The target is an FF domain-containing protein from Clupeocephala, possibly a single domain of it. Its site is a largely charged surface formed by several helices and a loop, and the binder was an antibody Fv.

Target: MKEEHKEKQSKLLQAKDQYRKLLEESKITSRSTFKEFCDKYGRDQRFKQVLKKNDQEHFFNQFINVLKKRDKENRMRLRKMR

Starting Fv: VH: QVQLQQSGADLVRPGASVKLSCTASGFPLTNSYIHWVKQRPEQGLEWIGRIDAGDGDTKYAPKFQDKATLTADTSSNTAYLQLSSLTSEDTAVYYCGRGLFLYSWGQGTTLTVSS VL: DIVMTQSQKLMSTSVGDRVSITCKASQIVLQLVAWYQQKPGQSPKPLIYLASLRTTGVPDRFTGSGSGTDFTLTINNVQSDDLADYFCLQGLSLPGTFGAGTKLELK

Structure prediction before any mutation:
Amino acid sequence: MKEEHKEKQSKLLQAKDQYRKLLEESKITSRSTFKEFCDKYGRDQRFKQVLKKNDQEHFFNQFINVLKKRDKENRMRLRKMR
Amino acid sequence: QVQLQQSGADLVRPGASVKLSCTASGFPLTNSYIHWVKQRPEQGLEWIGRIDAGDGDTKYAPKFQDKATLTADTSSNTAYLQLSSLTSEDTAVYYCGRGLFLYSWGQGTTLTVSS
Amino acid sequence: DIVMTQSQKLMSTSVGDRVSITCKASQIVLQLVAWYQQKPGQSPKPLIYLASLRTTGVPDRFTGSGSGTDFTLTINNVQSDDLADYFCLQGLSLPGTFGAGTKLELK
């Protein structure tokens, strides 16, 4: 019971790490949609091994938030340079 | 397993142009951004630019805007860096790299510009 | 351009030591920092991305930390195979910019 729970957590963490690497290798932007990502990269094994669609979308949205913060910081920097 | 294979070392004269290649294996070139980086012993690593092979979109560092041209050929799965009007300052090792944050690097191409 | 400063050009260490290599950005770069290892005659090998996430195959003794402007690569239990140059890169804005590097050598 505790052993089975640890094993499930470890597999999910491993799958999340592989999914993040797929996101890092891809050509996504802060404006990319989950549907666009699925259409181009959904056949990748690292995408498929995240079994729940809600987890697939959640991990994608976490990465999109990183890109949105990047874009916001860049807009503030460019305004200061003027 | 080498994912990015670069062309061999080249020796060229000042004023010439050169075209360096970077061939992807194990993935379609159109799946990632391809970056180019220049390395000189005393000046370190400098980002040149990146290309999206799918639509040909490029971004360049300002200092390389008039020096470098990035192209790609999806049929051969190869990205190219063209350097024009070569001078001794262009003597360097040139790397291609893959992804948003350069997660894979080619082996590098040594370019020597000499009279 | 964002300047990435590695204040130590050379660090001498012994096998089994803990070393920390620092990188300071000239402005906020969030957590958008990567670390690379490079040995003579080789291309850079990615170690860390997003300040703290190890790339595939990098041993647990490499850890990254920091956000904003101050970043650290820590090597626990240094091995002889870890003797190399180490560079940081900011990924906030183009052009991406690298630190000048820190060489790790044996005493």

All structures and binding effects described here were computed, not measured. Numbering is sequential along each chain; antibody residues are marked VH or VL, and unmarked residues are the target's. Each mutant was built on and compared with the template, the best design so far.

## Mutant 1

VH R98Q with VL I28F was predicted to be highly detrimental to binding. VH R98 had packed against E25 and formed a salt bridge with it, whereas the neutral glutamine hardly reached it. That loss probably outweighed the new contact between VL F28 and E73.

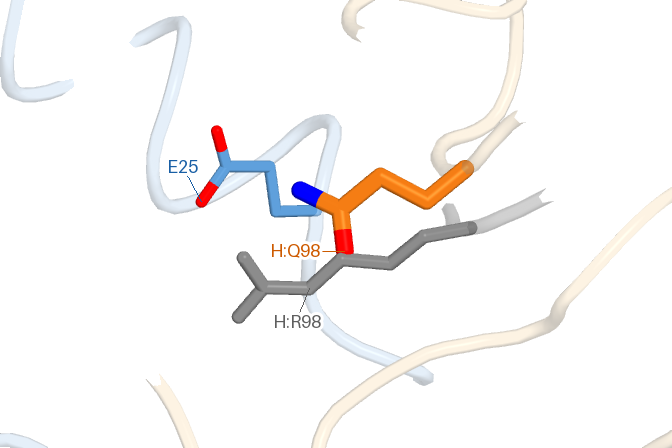
VH R98Q beside E25, with the old side chain gray, the new one orange and target residues blue. These views use one predicted model apiece and draw its polar contacts as dashes; some don't hold up in repeat predictions, and the text doesn't count them.

## Mutant 2

With VH N31D/S32N and VL L53G/G91Y, the Fv was expected to bind less strongly. VH D31 traded its Y41 contacts for a salt bridge to K40. VH N32 lost serine's hydrogen bond to the E25 backbone, and VL G53 had no side chain to rest against R20.

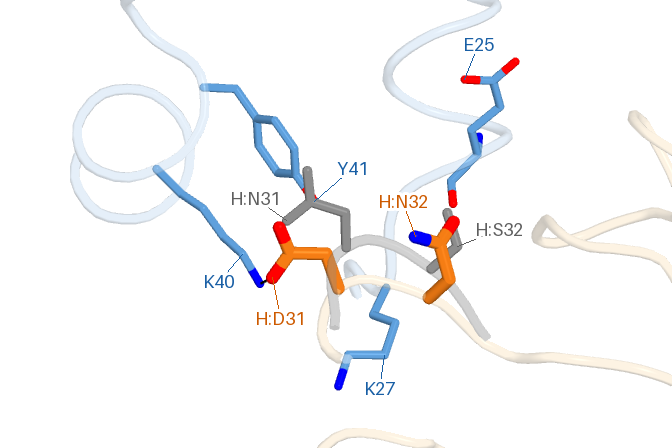
VH N31D/S32N with E25, K27, K40 and Y41.

## Mutant 3

VH S32D/D52N/G54S/F101Y pushed predicted binding sharply downward. The complex could not be modelled reliably, leaving no new contacts to interpret. Removing the charge of VH D52, which had paired with K27, may have contributed.

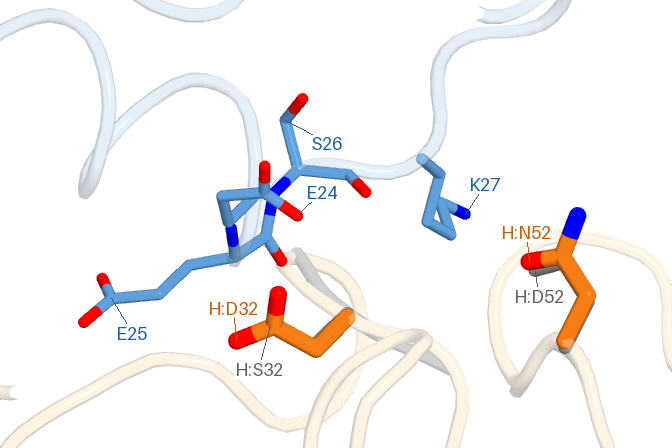
VH S32D/D52N, superimposed on the template's pose, near E24, E25, S26 and K27.

## Mutant 4

Predicted binding after VH I34M/L100Q was better, and this mutant became the template. VH Q100 retained leucine's contacts with E24 and F63 while adding hydrogen bonds to the backbone of S26 and I28. VH Y33 also gained one to the K27 backbone. Since VH 34 made no stable contact before or after, the likelier cause was glutamine's amide satisfying polar groups in the target loop.

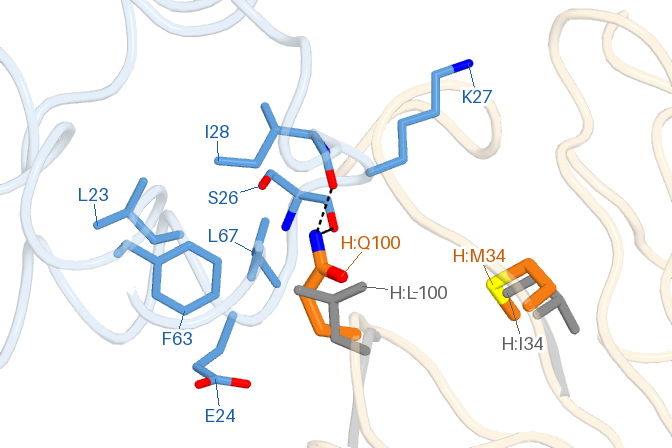
VH I34M/L100Q with E24, S26, K27, I28 and F63.

## Mutant 5

For modelled binding, VH Y33E/Q100K was very harmful. VH E33 lost tyrosine's packing and hydrogen bond with K27, despite being opposite in charge to that lysine. VH K100 kept the loop hydrogen bonds but left F63. Charge apparently could not substitute for fit.

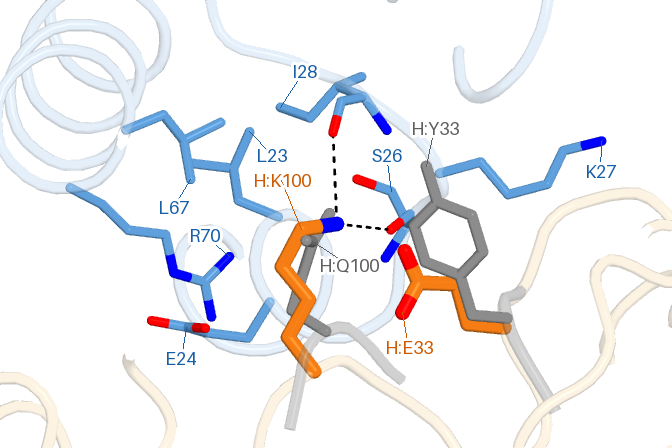
VH Y33E/Q100K with E24, S26, K27, I28 and R70.

## Mutant 6

Given VH G54E and VL L32F, the Fv was predicted to bind more strongly, and both were carried forward. Where glycine had only grazed K27, VH E54 formed salt bridges with K27 and K40. VL F32 lay against V66 as well as R70. Either mutation could have supplied the gain.

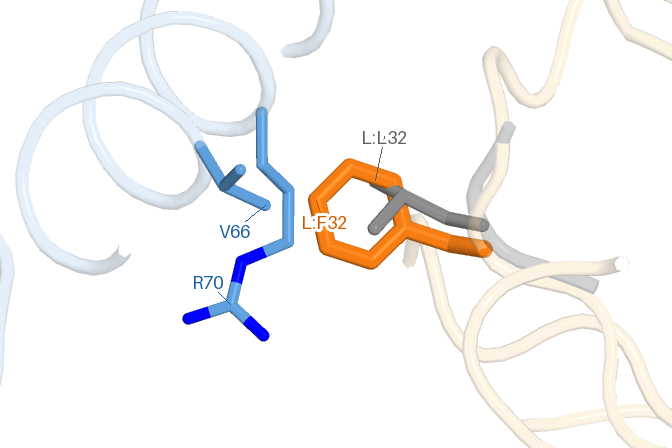
VL L32F beside V66 and R70.

## Mutant 7

VH E54Y with VL S93Y drove computed binding steeply down. VH Y54 gave up both lysine salt bridges. VL Y93 replaced serine's hydrogen bonds to N74 and R77 with packing and a bond to E73. The rings seemed poor substitutes for the earlier polar pairings.

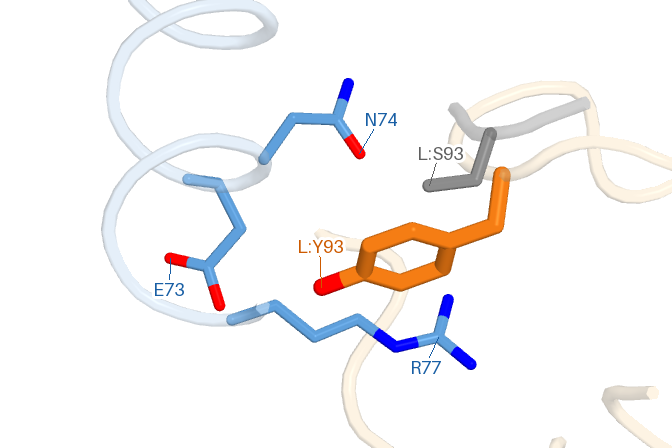
VL S93Y with E73, N74 and R77.

## Mutant 8

After VH S32F and VL F32I/Y49F/L92Y, predicted binding was far worse than the template's. VH F32 packed against the loop but lost the hydrogen bond to the E25 backbone, while VH Y33 lost its bond to K27 and VL Y92 its backbone bond to N74. VL I32 kept its partners and VL F49 added R20 and K21, apparently without compensating.

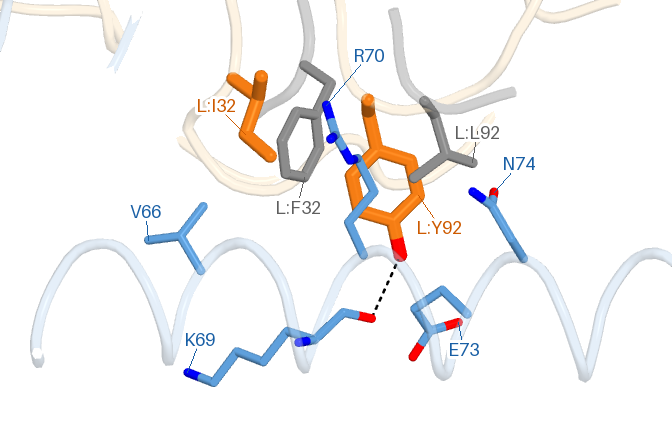
VL F32I/L92Y with V66, R70, E73 and N74.

## Mutant 9

VH Y33F/E54G with VL F32L/L92F was computed to be detrimental. Lacking a hydroxyl, VH F33 still packed against K27 but no longer bonded to its backbone, and VH G54 surrendered the salt bridges. Both VL positions retained their partners, which pointed toward the VH losses.

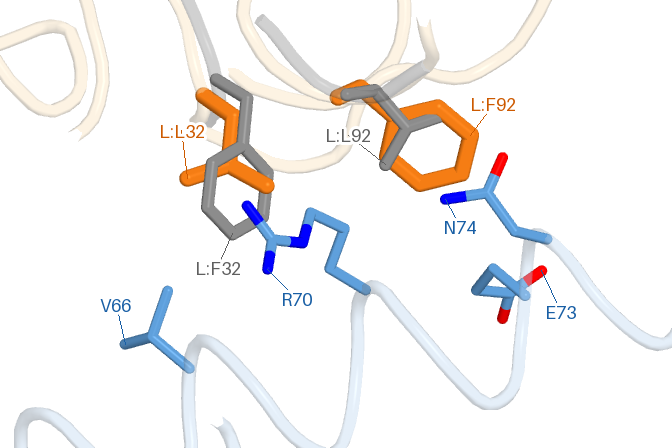
VL F32L/L92F with V66, R70, E73 and N74.

## Mutant 10

Carrying VH S32R/G99Y and VL Y49R/T56D, the Fv was expected to bind much less strongly. Each new charge found a salt bridge but also met a like charge: VH R32 near R46, VL R49 near R20 and K21, and VL D56 near D17. Repulsion plausibly contributed, as did the lost backbone bond between VH Q100 and E24.

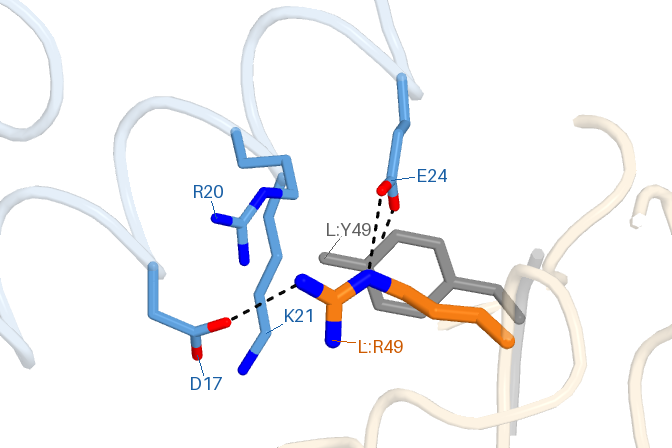
VL Y49R among D17, R20, K21 and E24.

## Mutant 11

VH N31G/S32V/R98E with VL L30F sent predicted binding far lower. No trustworthy pose emerged, so contacts could not explain the result. One suspect was the charge reversal at VH 98, which would set an acid against E25.

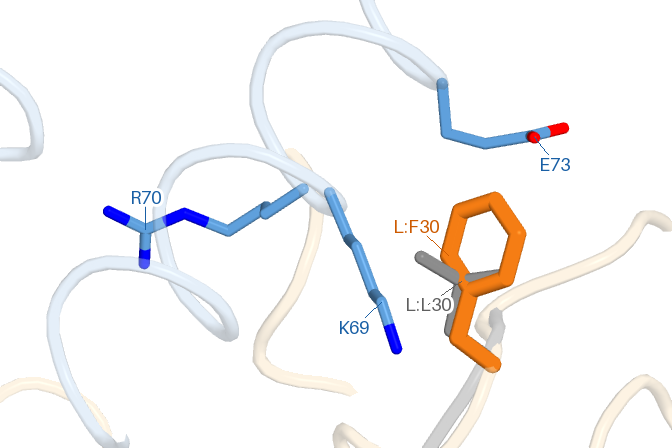
VL L30F, overlaid on the template's pose, near K69, R70 and E73.

## Mutant 12

Modelled binding after VH L102I/Y103G and VL T55N/G91T surpassed the template's, and all four were kept. VH Y103 had leaned on K21 and E24; glycine instead hydrogen-bonded to both through its backbone. VL N55 gained a bond to K21, and the backbones of VL T91 and VH F101 bonded to R70 and E24, respectively. Removing the ring may have let CDR-H3 settle closer, though no mutation was tested alone.

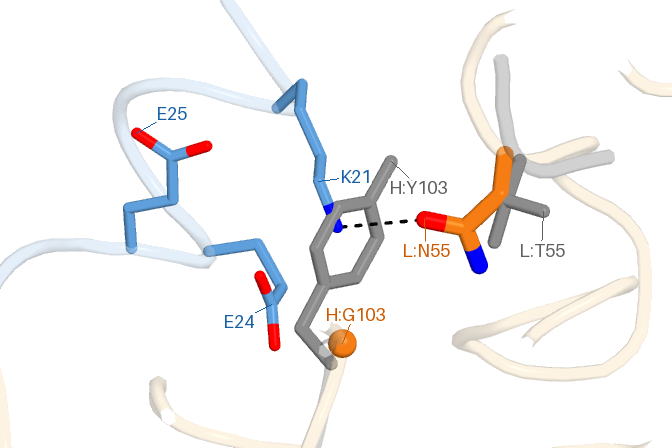
VH Y103G and VL T55N with K21, E24 and E25.

## Mutant 13

As far as predicted binding went, VH R98N with VL Q27F/L30M/L53I was unfavorable. VH N98 lost the E25 salt bridge, and VL I53 drew back from R20. VL M30 preserved contact with K69 and E73 and VL F27 added K80, but this packing seemingly could not offset the losses.

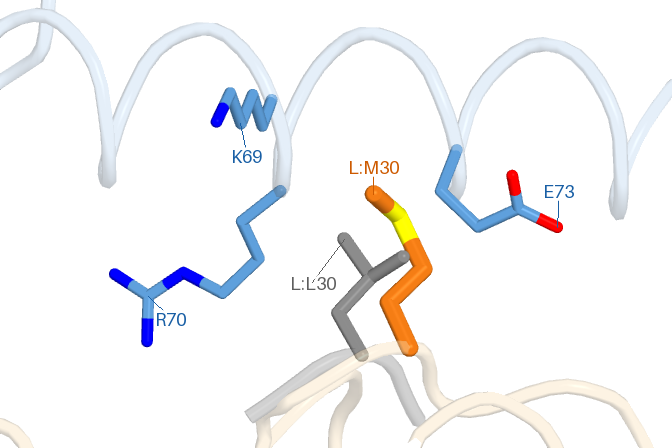
VL L30M with K69, R70 and E73.

## Mutant 14

With VH S32K and VL F32Y, the Fv was modelled to bind far more weakly. VH K32 exchanged serine's bond to the E25 backbone for a salt bridge, approached the like-charged R46, and VH R98 stopped packing against E25. VL Y32 added bonds to the V66 and R70 backbones, making the lysine the likelier culprit.

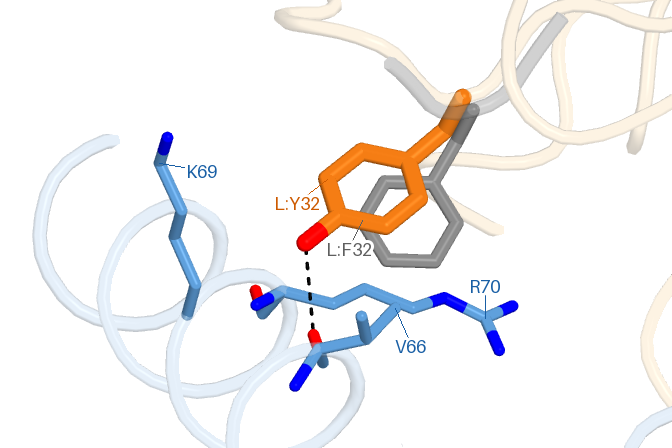
VL F32Y with V66, K69 and R70.

## Mutant 15

VH F101S with VL F32H left predicted binding essentially unmoved, and the template was retained. VH S101 swapped ring packing for a side-chain hydrogen bond to E24, while VH Q100 took over contact with F63. VL H32 kept R70 but lost V66. Gains and losses may have balanced.

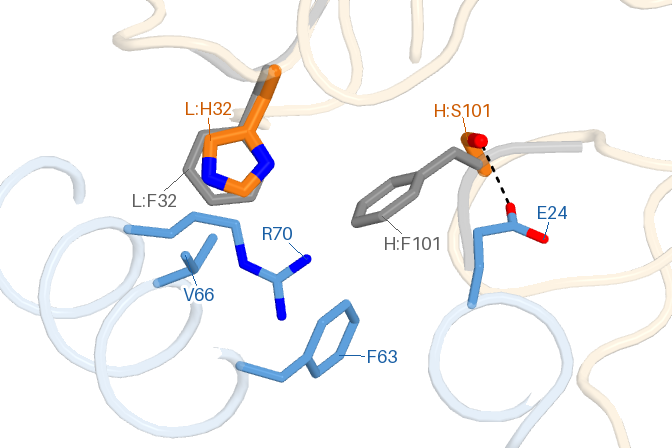
VH F101S and VL F32H with E24, F63, V66 and R70.

## What the predictions favored

The best design combined mutants 4, 6 and 12, carrying VH I34M/G54E/L100Q/L102I/Y103G and VL L32F/T55N/G91T. It was predicted to bind far better than the starting Fv, with a confidently modelled interface.

Final Fv: VH: QVQLQQSGADLVRPGASVKLSCTASGFPLTNSYMHWVKQRPEQGLEWIGRIDAEDGDTKYAPKFQDKATLTADTSSNTAYLQLSSLTSEDTAVYYCGRGQFIGSWGQGTTLTVSS VL: DIVMTQSQKLMSTSVGDRVSITCKASQIVLQFVAWYQQKPGQSPKPLIYLASLRNTGVPDRFTGSGSGTDFTLTINNVQSDDLADYFCLQTLSLPGTFGAGTKLELK

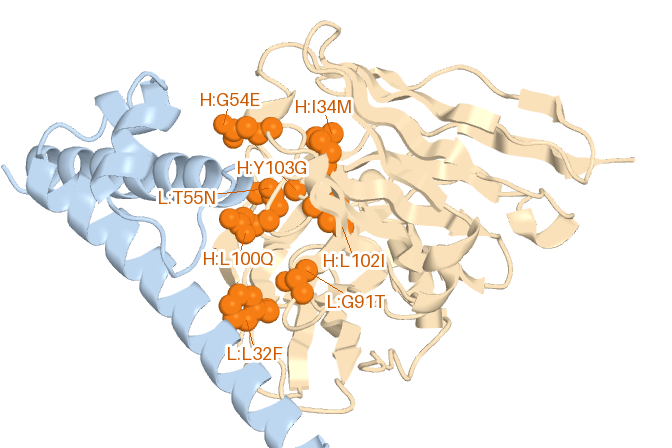
The final complex, with the target pale blue, the Fv pale orange and mutated side chains as orange spheres.

Around the target loop, the predictions favored side chains that hydrogen-bonded to its backbone: a small serine at VH 32, tyrosine at VH 33 and glutamine at VH 100. They also favored matched charges, with VH R98 facing E25, VH D52 facing K27, and VH E54 reaching K27 and K40. Beside K21 and E24, glycine at VH 103 and an amide at VL 55 belonged to the preferred combination. Along the helix from V66 to R77, hydrophobic VL L30, VL F32 and VL L92 supplied packing, and the small, polar VL S93 supplied hydrogen bonds. The phenylalanines at VH 101 and VL 32 appeared replaceable.

Because mutations always came in groups, these assignments remained inferences. Overall, the predictions argued against enlarging VH S32, removing the paired charges, placing new charges near like ones, and trading hydrogen bonds for aromatic bulk.